# Editing a nanobody against UPF0178 protein A2622_09365

The target is UPF0178 protein A2622_09365 from Bdellovibrionales.

Target sequence: MIQIYIDADACPVKEETYKVAARYQIKTYVVANQYQKVPLDSLVEMKVVSNDFDATDDWIVSQVTNRDIVITTDILLAERCVNKQARVISPKGTEFTEDNIGSAVSNRELMQNLRYTGDVRGGPAAMDKKARSQFLGKLDQVIQSLKKK

Starting nanobody, numbered sequentially rather than by an antibody scheme: QVQLVESGGGSVQAGGSLRLSCAASGSLYSLRGMAWFRQAPGKGREGVAVISKSPTYNDAVKGRFTISQDNAKNTLYLQMNSLKPEDTAMYYCAALSYKGKRGRKLDESSYDYWGQGTQVTVSS

Predicted complex (target, then binder):
Amino acid sequence: MIQIYIDADACPVKEETYKVAARYQIKTYVVANQYQKVPLDSLVEMKVVSNDFDATDDWIVSQVTNRDIVITTDILLAERCVNKQARVISPKGTEFTEDNIGSAVSNRELMQNLRYTGDVRGGPAAMDKKARSQFLGKLDQVIQSLKKK
Amino acid sequence: QVQLVESGGGSVQAGGSLRLSCAASGSLYSLRGMAWFRQAPGKGREGVAVISKSPTYNDAVKGRFTISQDNAKNTLYLQMNSLKPEDTAMYYCAALSYKGKRGRKLDESSYDYWGQGTQVTVSS
Repeated sequence: MIQIYIDADACPVKEETYKVAARYQIKTYVVANQYQKVPLDSLVEMKVVSNDFDATDDWIVSQVTNRDIVITTDILLAERCVNKQARVISPKGTEFTEDNIGSAVSNRELMQNLRYTGDVRGGPAAMDKKARSQFLGKLDQVIQSLKKK
Repeated sequence: QVQLVESGGGSVQAGGSLRLSCAASGSLYSLRGMAWFRQAPGKGREGVAVISKSPTYNDAVKGRFTISQDNAKNTLYLQMNSLKPEDTAMYYCAALSYKGKRGRKLDESSYDYWGQGTQVTVSS
């Protein structure tokens, strides 16, 4: 059974994810250290974790299997999930894989993940229609791939 | 090695605002979080705000202070609004490497690197 885990501390594609997951009837966990409003939908669950460092990451990694999908901008979380053979998609619609994750970890910069979170005054630029479409297409493709196994 | 240099402290009357800056230099790719701490005379150092994937605030400052960053300048900020006399303290910038200790975000023992501090004084 496929499940989706959203690293929601700063995810700009939560609504897009809910739409695709609802079409496929896939359970989605929205994981953060602070409560966030989620759709009134039995397939969407808000998971609040502690304020400890890595609490979100640790919980997601403890839950994921090789049939699951993780949505995150966090390269270190992505590495841990890829090591468990979960499918990991960025909000930009790219997939982290065993082949590319080592380079991504080596090239990260200070607070790089915050550029995707909107916690800077002024925030990240709103995702345009093309970026949202790319994410939707990639998530759909990954779900179809997992369903054929 | 990471070096942290704070600035922007000063004196202000209650209700006023200040913006603190922390210039970071060195091996910054190794950091996964930065924070502001403060220490009032005769008290321990307490966490004020932390930024990693998202911001976390001490309840005493929530709604009044905002932590942010400028990646192009490698600078962390603390915007301090509606200042109160009890905000008077030495303010420190702190940083955590991605291989550092695991712990609570607002606990000083979680942080590897520290600046020298900048004084904030809020008068009645």

All structures and outcomes here are computed predictions, plausible but unverified by measurement.

## Mutant 1: R104N

This edit replaces the long, positive Arg104 in the binder's CDR3 with a short, neutral amide. The starting design has no reliable placement on the target, so the arginine has no known partner.

Following R104N, the nanobody is predicted to bind about as strongly as before. The backbone of Asn104 hydrogen-bonds to the target's Asp52, with no evident benefit. The starting design remains the incumbent, the best so far.

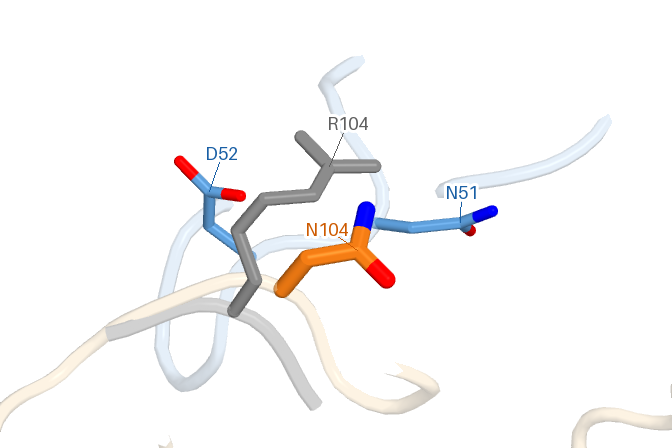
R104N near the target's Asn51 and Asp52, with the old side chain gray, the new one orange and target residues blue. Each close-up shows one of several predicted models, with close polar atoms joined by dashes; the text counts only contacts that most of the models share.

## Mutant 2: L28I and R102G

The binder's Leu28, in CDR1, becomes its isomer isoleucine, and Arg102, in CDR3, loses its side chain. Neither old residue has contacts that can be assigned.

The pair is a predicted gain for binding, and this mutant becomes the incumbent. Ile28 makes no lasting contact, and Gly102 only grazes the target's Phe53. Removing a bulky arginine may help CDR3 settle, but the contacts explain little and neither edit can be credited alone.

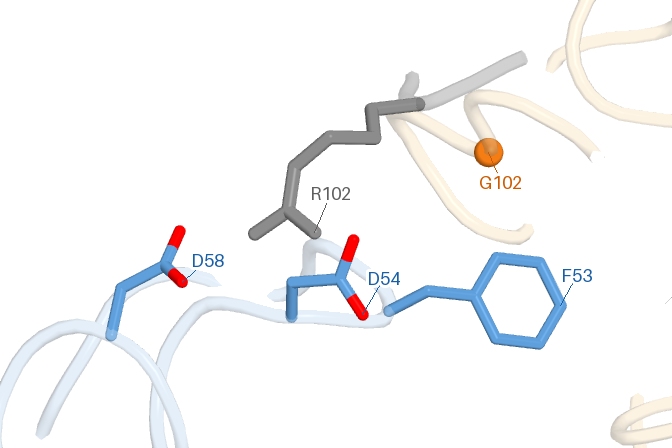
R102G with the target's Phe53, Asp54 and Asp58.

## Mutant 3: K53T and G102W

The binder's Lys53, in CDR2, forms salt bridges with the target's Asp7, Asp57 and Asp74 and lies against its Asp9. It becomes threonine, while Gly102, at the edge of the target's Phe53, becomes tryptophan.

In the model, these edits appear to compromise binding severely, and the incumbent stays. No dependable pose remains. Threonine has neither the reach nor the charge to serve the aspartate cluster, and tryptophan may crowd CDR3. Either could be responsible.

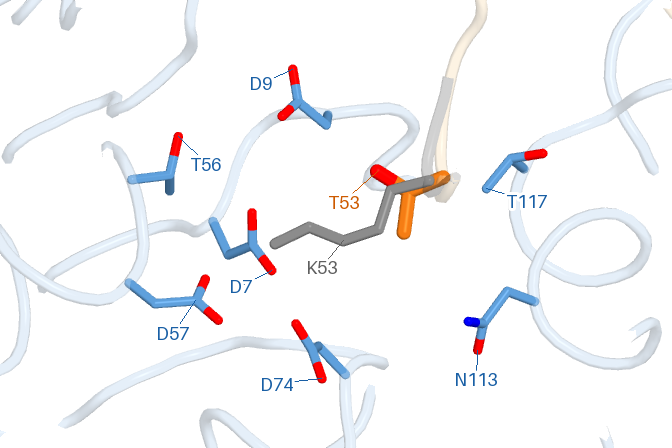
K53T, with the mutant laid onto the earlier pose, among target residues including Asp7, Asp9, Asp57 and Asp74.

## Mutant 4: S54V and T56K

Both edits fall in CDR2, where Ser54 brushes the target's Asp9 and Thr56 lightly touches its Asn33 and Asn51.

With these edits, the nanobody is expected to bind more weakly, so neither is kept. The model no longer places it with confidence. Small hydroxyl side chains may suit this polar patch better than a greasy valine or a long lysine, though such faint original contacts leave the cause uncertain.

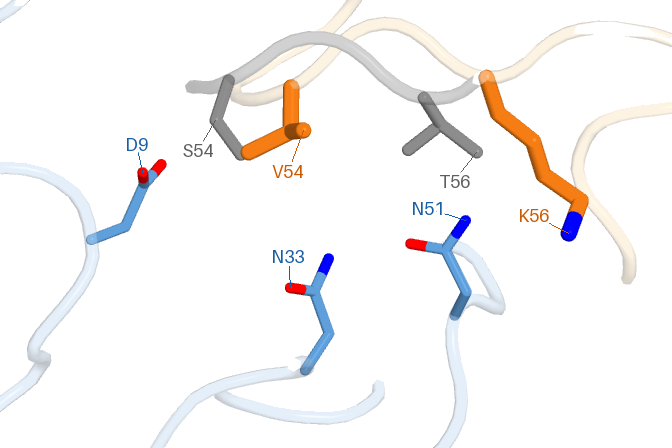
S54V and T56K beside the target's Asp9, Asn33 and Asn51.

## Mutant 5: G103Y and K105S

In CDR3, Gly103 and Lys105 hydrogen-bond backbone to backbone with the target's Phe53 and Asn51, respectively. Lys105 also rests along that target loop from Asn51 to Phe53.

This combination is a large predicted loss for binding, and the incumbent stands. The mutant has no trustworthy pose. Backbone bonds need the chains to lie close and in register, which a bulky tyrosine might disturb, while serine would give up the surface that lysine covers.

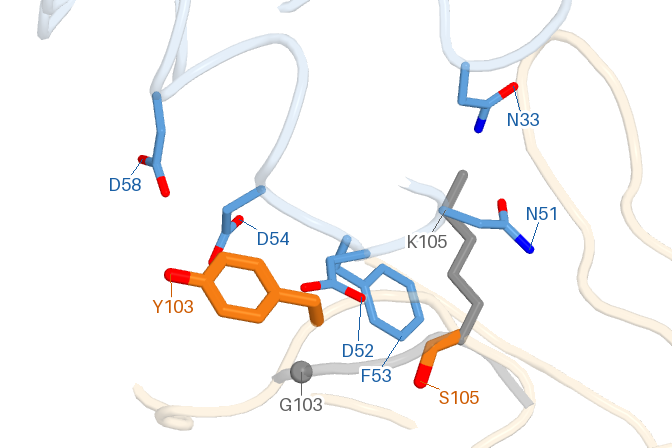
G103Y and K105S, with the mutant laid onto the earlier pose, near target residues including Asn51, Asp52 and Phe53.

## Mutant 6: Y98F

The binder's Tyr98, in CDR3, leans on the target's helical Leu76 and hydrogen-bonds to its Glu79. The edit removes only the hydroxyl.

Computationally, Y98F appears to be neutral, and the incumbent is unchanged. Phe98 keeps Leu76 and reaches the target's Arg108, while the pose shifts and the binder's Ser110 leaves the target's Phe53. The Glu79 bond seems dispensable, or else the new packing offsets its loss.

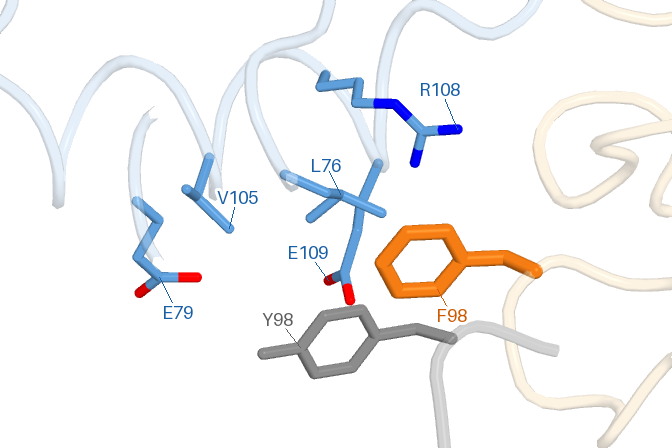
Y98F with the target's Leu76, Glu79, Val105, Arg108 and Glu109.

## Mutant 7: Y111L

Tyr111, late in CDR3, sits against the target's Phe53. Leucine keeps the position hydrophobic but removes the ring.

Following Y111L, the nanobody is predicted to bind far more weakly, and the edit is dropped. The model finds no convincing pose. Because this edit stands alone, the loss belongs to position 111. The broad aromatic face probably cradles Phe53, or braces CDR3 around it, in a way leucine cannot.

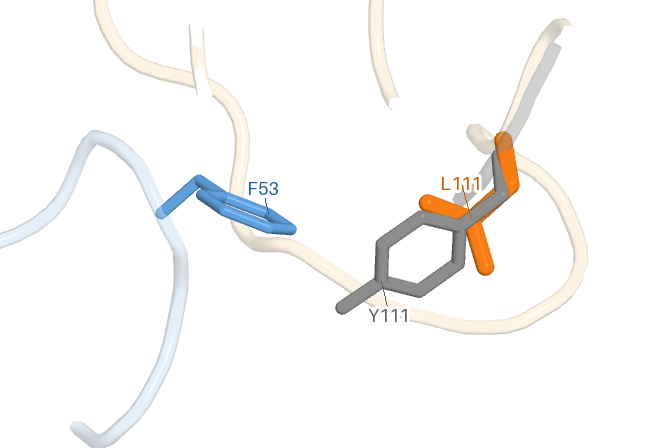
Y111L, with the mutant laid onto the earlier pose, beside the target's Phe53.

## Mutant 8: S52H and Y98F

Ser52, in CDR2, touches the target's Phe53 and becomes histidine. The binder's Tyr98, which contacts the target's Leu76 and Glu79, again loses its hydroxyl.

Together these edits are a computed gain for binding, and both enter the incumbent. His52 meets Phe53, Phe98 stays on Leu76, and the binder's Ser54 settles against the target's Asp9. Since Y98F alone was neutral on the same background, His52 is the likely contributor, perhaps with help from Phe98. Its ring offers Phe53 more surface than serine does.

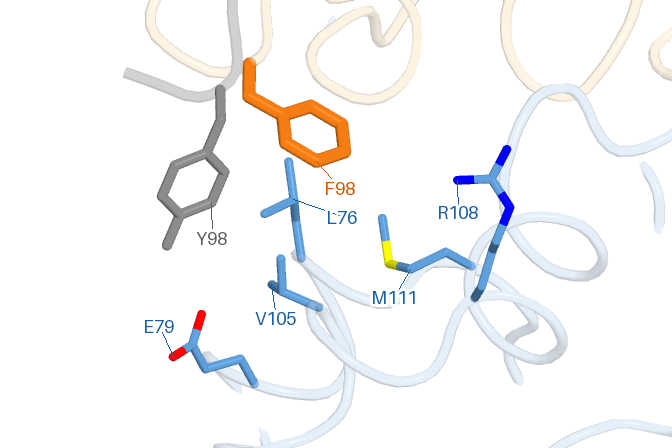
Y98F among the target's Leu76, Glu79, Val105, Arg108 and Met111.

## Mutant 9: G33A and G103Q

Two binder glycines gain side chains. Gly33, in CDR1, skims the target's Phe53, and Gly103 bonds to that residue's backbone.

In the model, the pair appears to leave binding about level and is not carried forward. Ala33 presses on Phe53 and Gln103 preserves the backbone bond, so position 103 need not be glycine. The binder's Thr56 gains a hydrogen bond to the target's Asn33, but Ser110 loses Phe53 and Lys53 packs less against the target's Asp7. These changes may cancel.

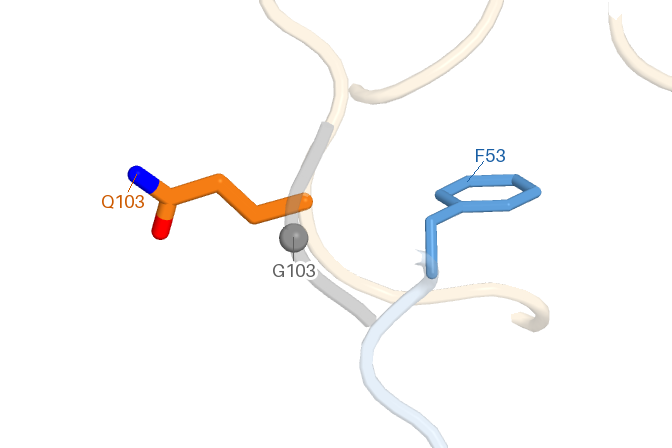
G103Q next to the target's Phe53.

## Mutant 10: L31P and L96I

Leu31, in CDR1, has no persistent target contact and becomes proline. Leu96, in CDR3, lies against the target's Phe53 and becomes isoleucine.

With both edits, the nanobody is expected to bind more strongly, making this the new incumbent. Pro31 meets the target's Leu114, and Ile96 keeps Phe53. The binder's Lys99 gains a salt bridge to the target's Glu109, although Ser54 eases off the target's Asp9. Proline may stiffen CDR1 while supplying a nonpolar contact, but its share cannot be separated from isoleucine's.

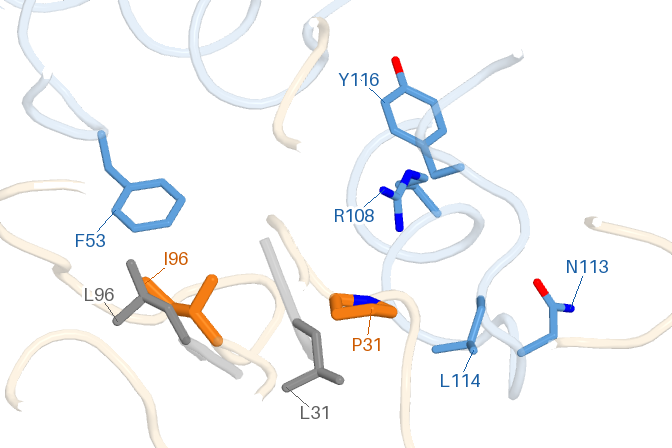
L31P and L96I with the target's Phe53, Arg108, Asn113, Leu114 and Tyr116.

## Mutant 11: F98L and Y111V

Both CDR3 rings become aliphatic. Phe98 now nestles among the target's helical Ile75, Leu76, Val105, Arg108 and Glu109, while Tyr111 contacts its Phe53.

The pair is a heavy predicted loss for binding, so the incumbent holds. Neither replacement keeps a steady contact, and the pose shifts. The binder's Val50 finds the target's Phe53 and the Gly102 backbone bonds to its Asp54, but contacts with the target's Asp52, Glu109 and Gln112 are lost. Given mutant 7, removing Tyr111 could suffice, leaving the cost of F98L unknown.

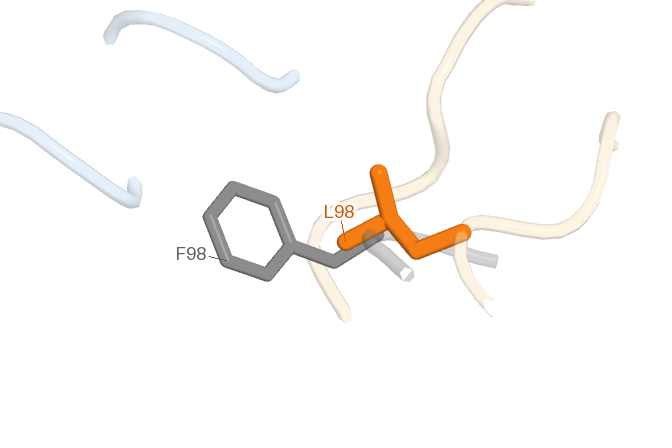
F98L, with the old binder laid onto the new pose and no target residue close enough to draw.

## Mutant 12: I28F and I96A

The binder's Ile28, which just reaches the target's Gln112 and Asn113, grows to phenylalanine. Ile96, against the target's Phe53, shrinks to alanine.

By the model's estimate, these edits compromise binding badly, and both are discarded. Phe28 lies against Asn113 and the binder's Thr56 bonds to the target's Asn33, but Ala96 scarcely reaches Phe53 and the binder's Tyr29 loses Gln112. A gap beside Phe53 is a plausible cause, though the larger ring may also unsettle CDR1.

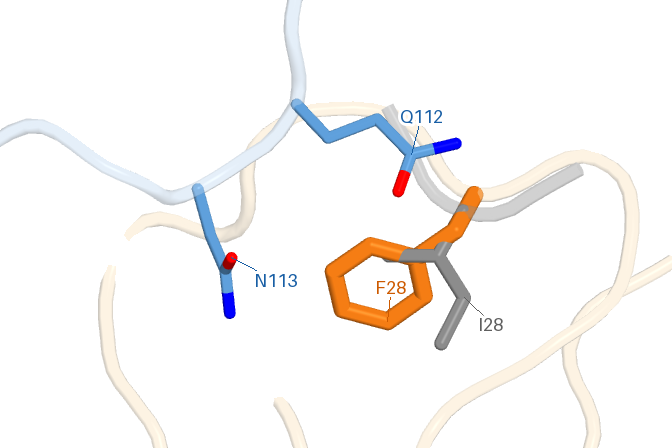
I28F beside the target's Gln112 and Asn113.

## Mutant 13: S30G and S54R

Ser30, in CDR1, hydrogen-bonds to the backbones of the target's Arg108 and Met111, and also engages the Arg108 side chain. Ser54, in CDR2, bonds to the backbone of the target's Asp9.

Following these edits, the nanobody is predicted to bind more weakly, and the incumbent stays. Gly30 makes no stable contact, and Arg54 lies against the target's Gln34. The pose shifts, and the binder's Tyr29 loses the target's Gln112. Serine's short hydroxyl suits close bonding to a backbone, and losing it at either site could explain the decline.

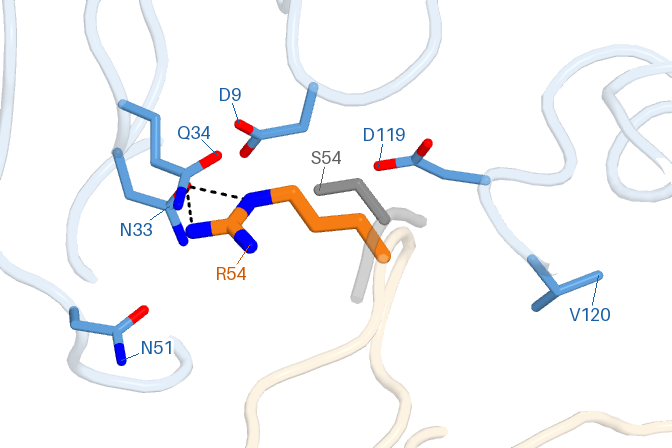
S54R near target residues including Asp9, Asn33, Gln34 and Asn51.

## Mutant 14: I51T and Y111L

Ile51, in CDR2, has marginal contact with the target's Thr117 and Gly118 and becomes the more polar threonine. The binder's Tyr111, against the target's Phe53, becomes leucine.

This pair is a major computed loss for binding and is set aside. No reliable pose emerges. The result echoes Y111L alone, suggesting that the intervening gains have not made the ring expendable. It says little about Thr51.

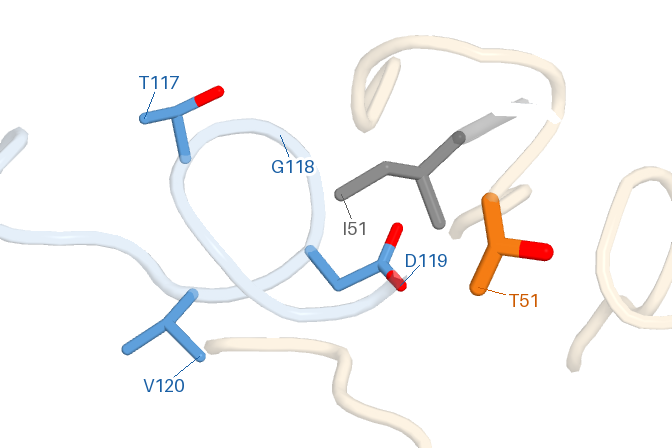
I51T with the target's Thr117, Gly118, Asp119 and Val120.

## Mutant 15: R104N

The first edit returns on the current incumbent, where the binder's Arg104 forms a salt bridge with the target's Asp52.

In this setting, R104N appears to boost predicted binding, and it joins the incumbent. The salt bridge gives way to a hydrogen bond from the Asn104 backbone to Asp52. An exposed salt bridge can be worth little, and asparagine may favor a better loop shape. Its neutrality in mutant 1 suggests that the benefit depends on the edits made since.

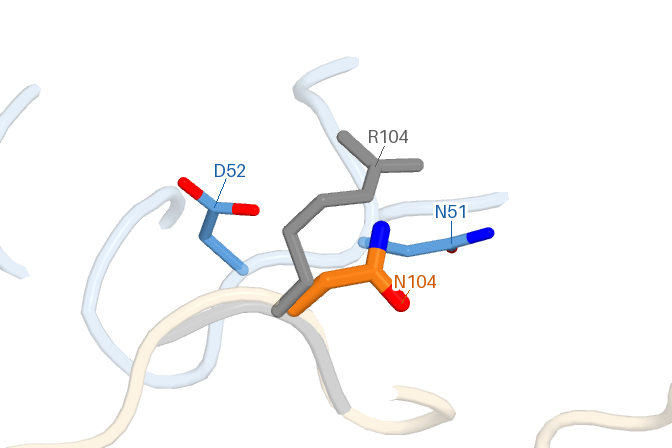
R104N beside the target's Asn51 and Asp52.

## Mutant 16: S30D and F98H

The binder's Ser30, bonded to the backbones of the target's Arg108 and Met111, becomes aspartate. Phe98, against the target's Ile75, Leu76, Arg108 and Glu109, becomes histidine.

With these edits, the nanobody is expected to bind more weakly, so the incumbent is retained. The pose shifts, and both new residues touch the target's Gln112 instead. The binder's Ser54 gains a bond to the target's Asp9, but Tyr29, Lys99 and Asn104 lose the target's Leu110, Glu109 and Asp52, respectively. Aspartate cannot donate hydrogen bonds as serine does, and histidine may be too polar for the helical patch.

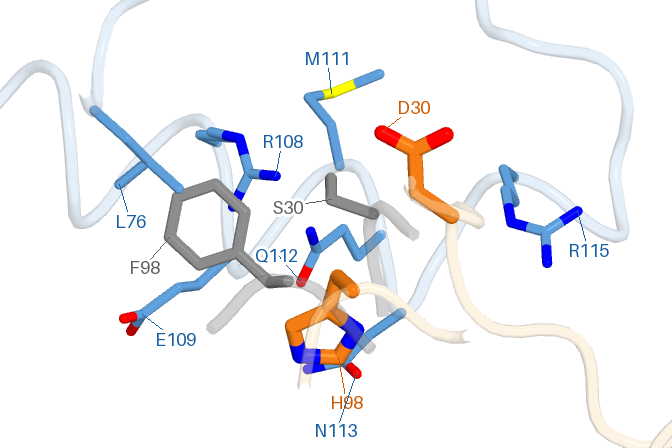
S30D and F98H among target residues including Leu76, Arg108, Glu109, Met111 and Gln112.

## Mutant 17: K53H and N104R

The binder's Lys53, salt-bridged to the target's Asp7, Asp57 and Asp74, becomes histidine. Asn104, whose backbone bonds to the target's Asp52, reverts to arginine.

The pair is a predicted loss for binding, and neither edit is kept. His53 retains only Asp74, through packing and a hydrogen bond. Arg104 restores its salt bridge, and the binder's Arg32 reaches the target's Leu76. A shorter, mostly uncharged histidine probably serves the acidic cluster poorly, but undoing mutant 15 could itself account for the decline.

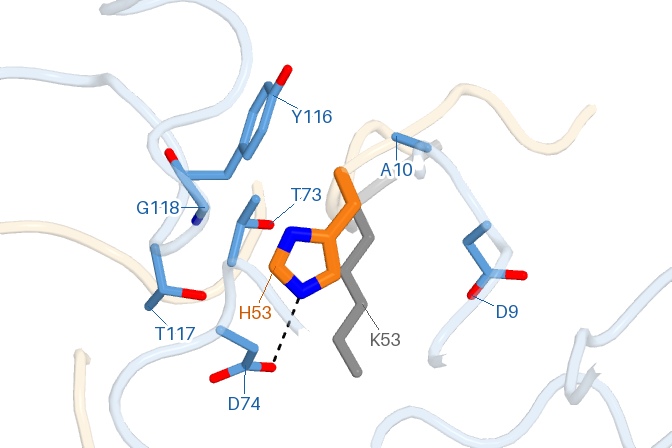
K53H near target residues including Asp9, Ala10, Thr73 and Asp74.

## The final design

Mutant 15 is the best overall, carrying L28I, L31P, S52H, L96I, Y98F, R102G and R104N. It is predicted to bind far better than the start, although its modelled interface is only moderately certain.

Final sequence: QVQLVESGGGSVQAGGSLRLSCAASGSIYSPRGMAWFRQAPGKGREGVAVIHKSPTYNDAVKGRFTISQDNAKNTLYLQMNSLKPEDTAMYYCAAISFKGKGGNKLDESSYDYWGQGTQVTVSS

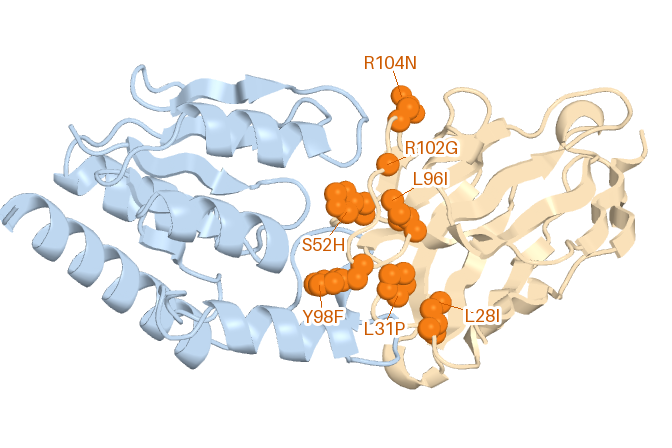
The final complex, with the target pale blue, the binder pale orange and side chains that differ from the start as orange spheres.

## What this target wants

The predictions favor enclosing the target's Phe53 with rings and nonpolar bulk, supplied by the binder's His52, Ile96 and Tyr111. Tyr111 has the clearest support, since every mutant replacing it fares far worse. Alongside, binder positions 103 to 105 lie against the target's Asn51 to Phe53 through backbone hydrogen bonds, with asparagine preferred to arginine at 104 in the final background.

The target's Asp7, Asp57 and Asp74 appear to want a long, positive side chain, the binder's Lys53, with small polar residues nearby at 54 and 56. The target's helical patch around Leu76 suits an aromatic such as Phe98, with Lys99 pairing with the target's Glu109. In CDR1, the models favor Ser30 for bonding to the target's backbone and Pro31 against its Leu114.

The predictions argue against aliphatic replacements for Tyr111. Less firmly, because those edits came in pairs, they discourage shrinking Ile96, replacing Ser30, Lys53 or Lys105, moving away from phenylalanine or tyrosine at 98, and putting large rings at 102 or 103.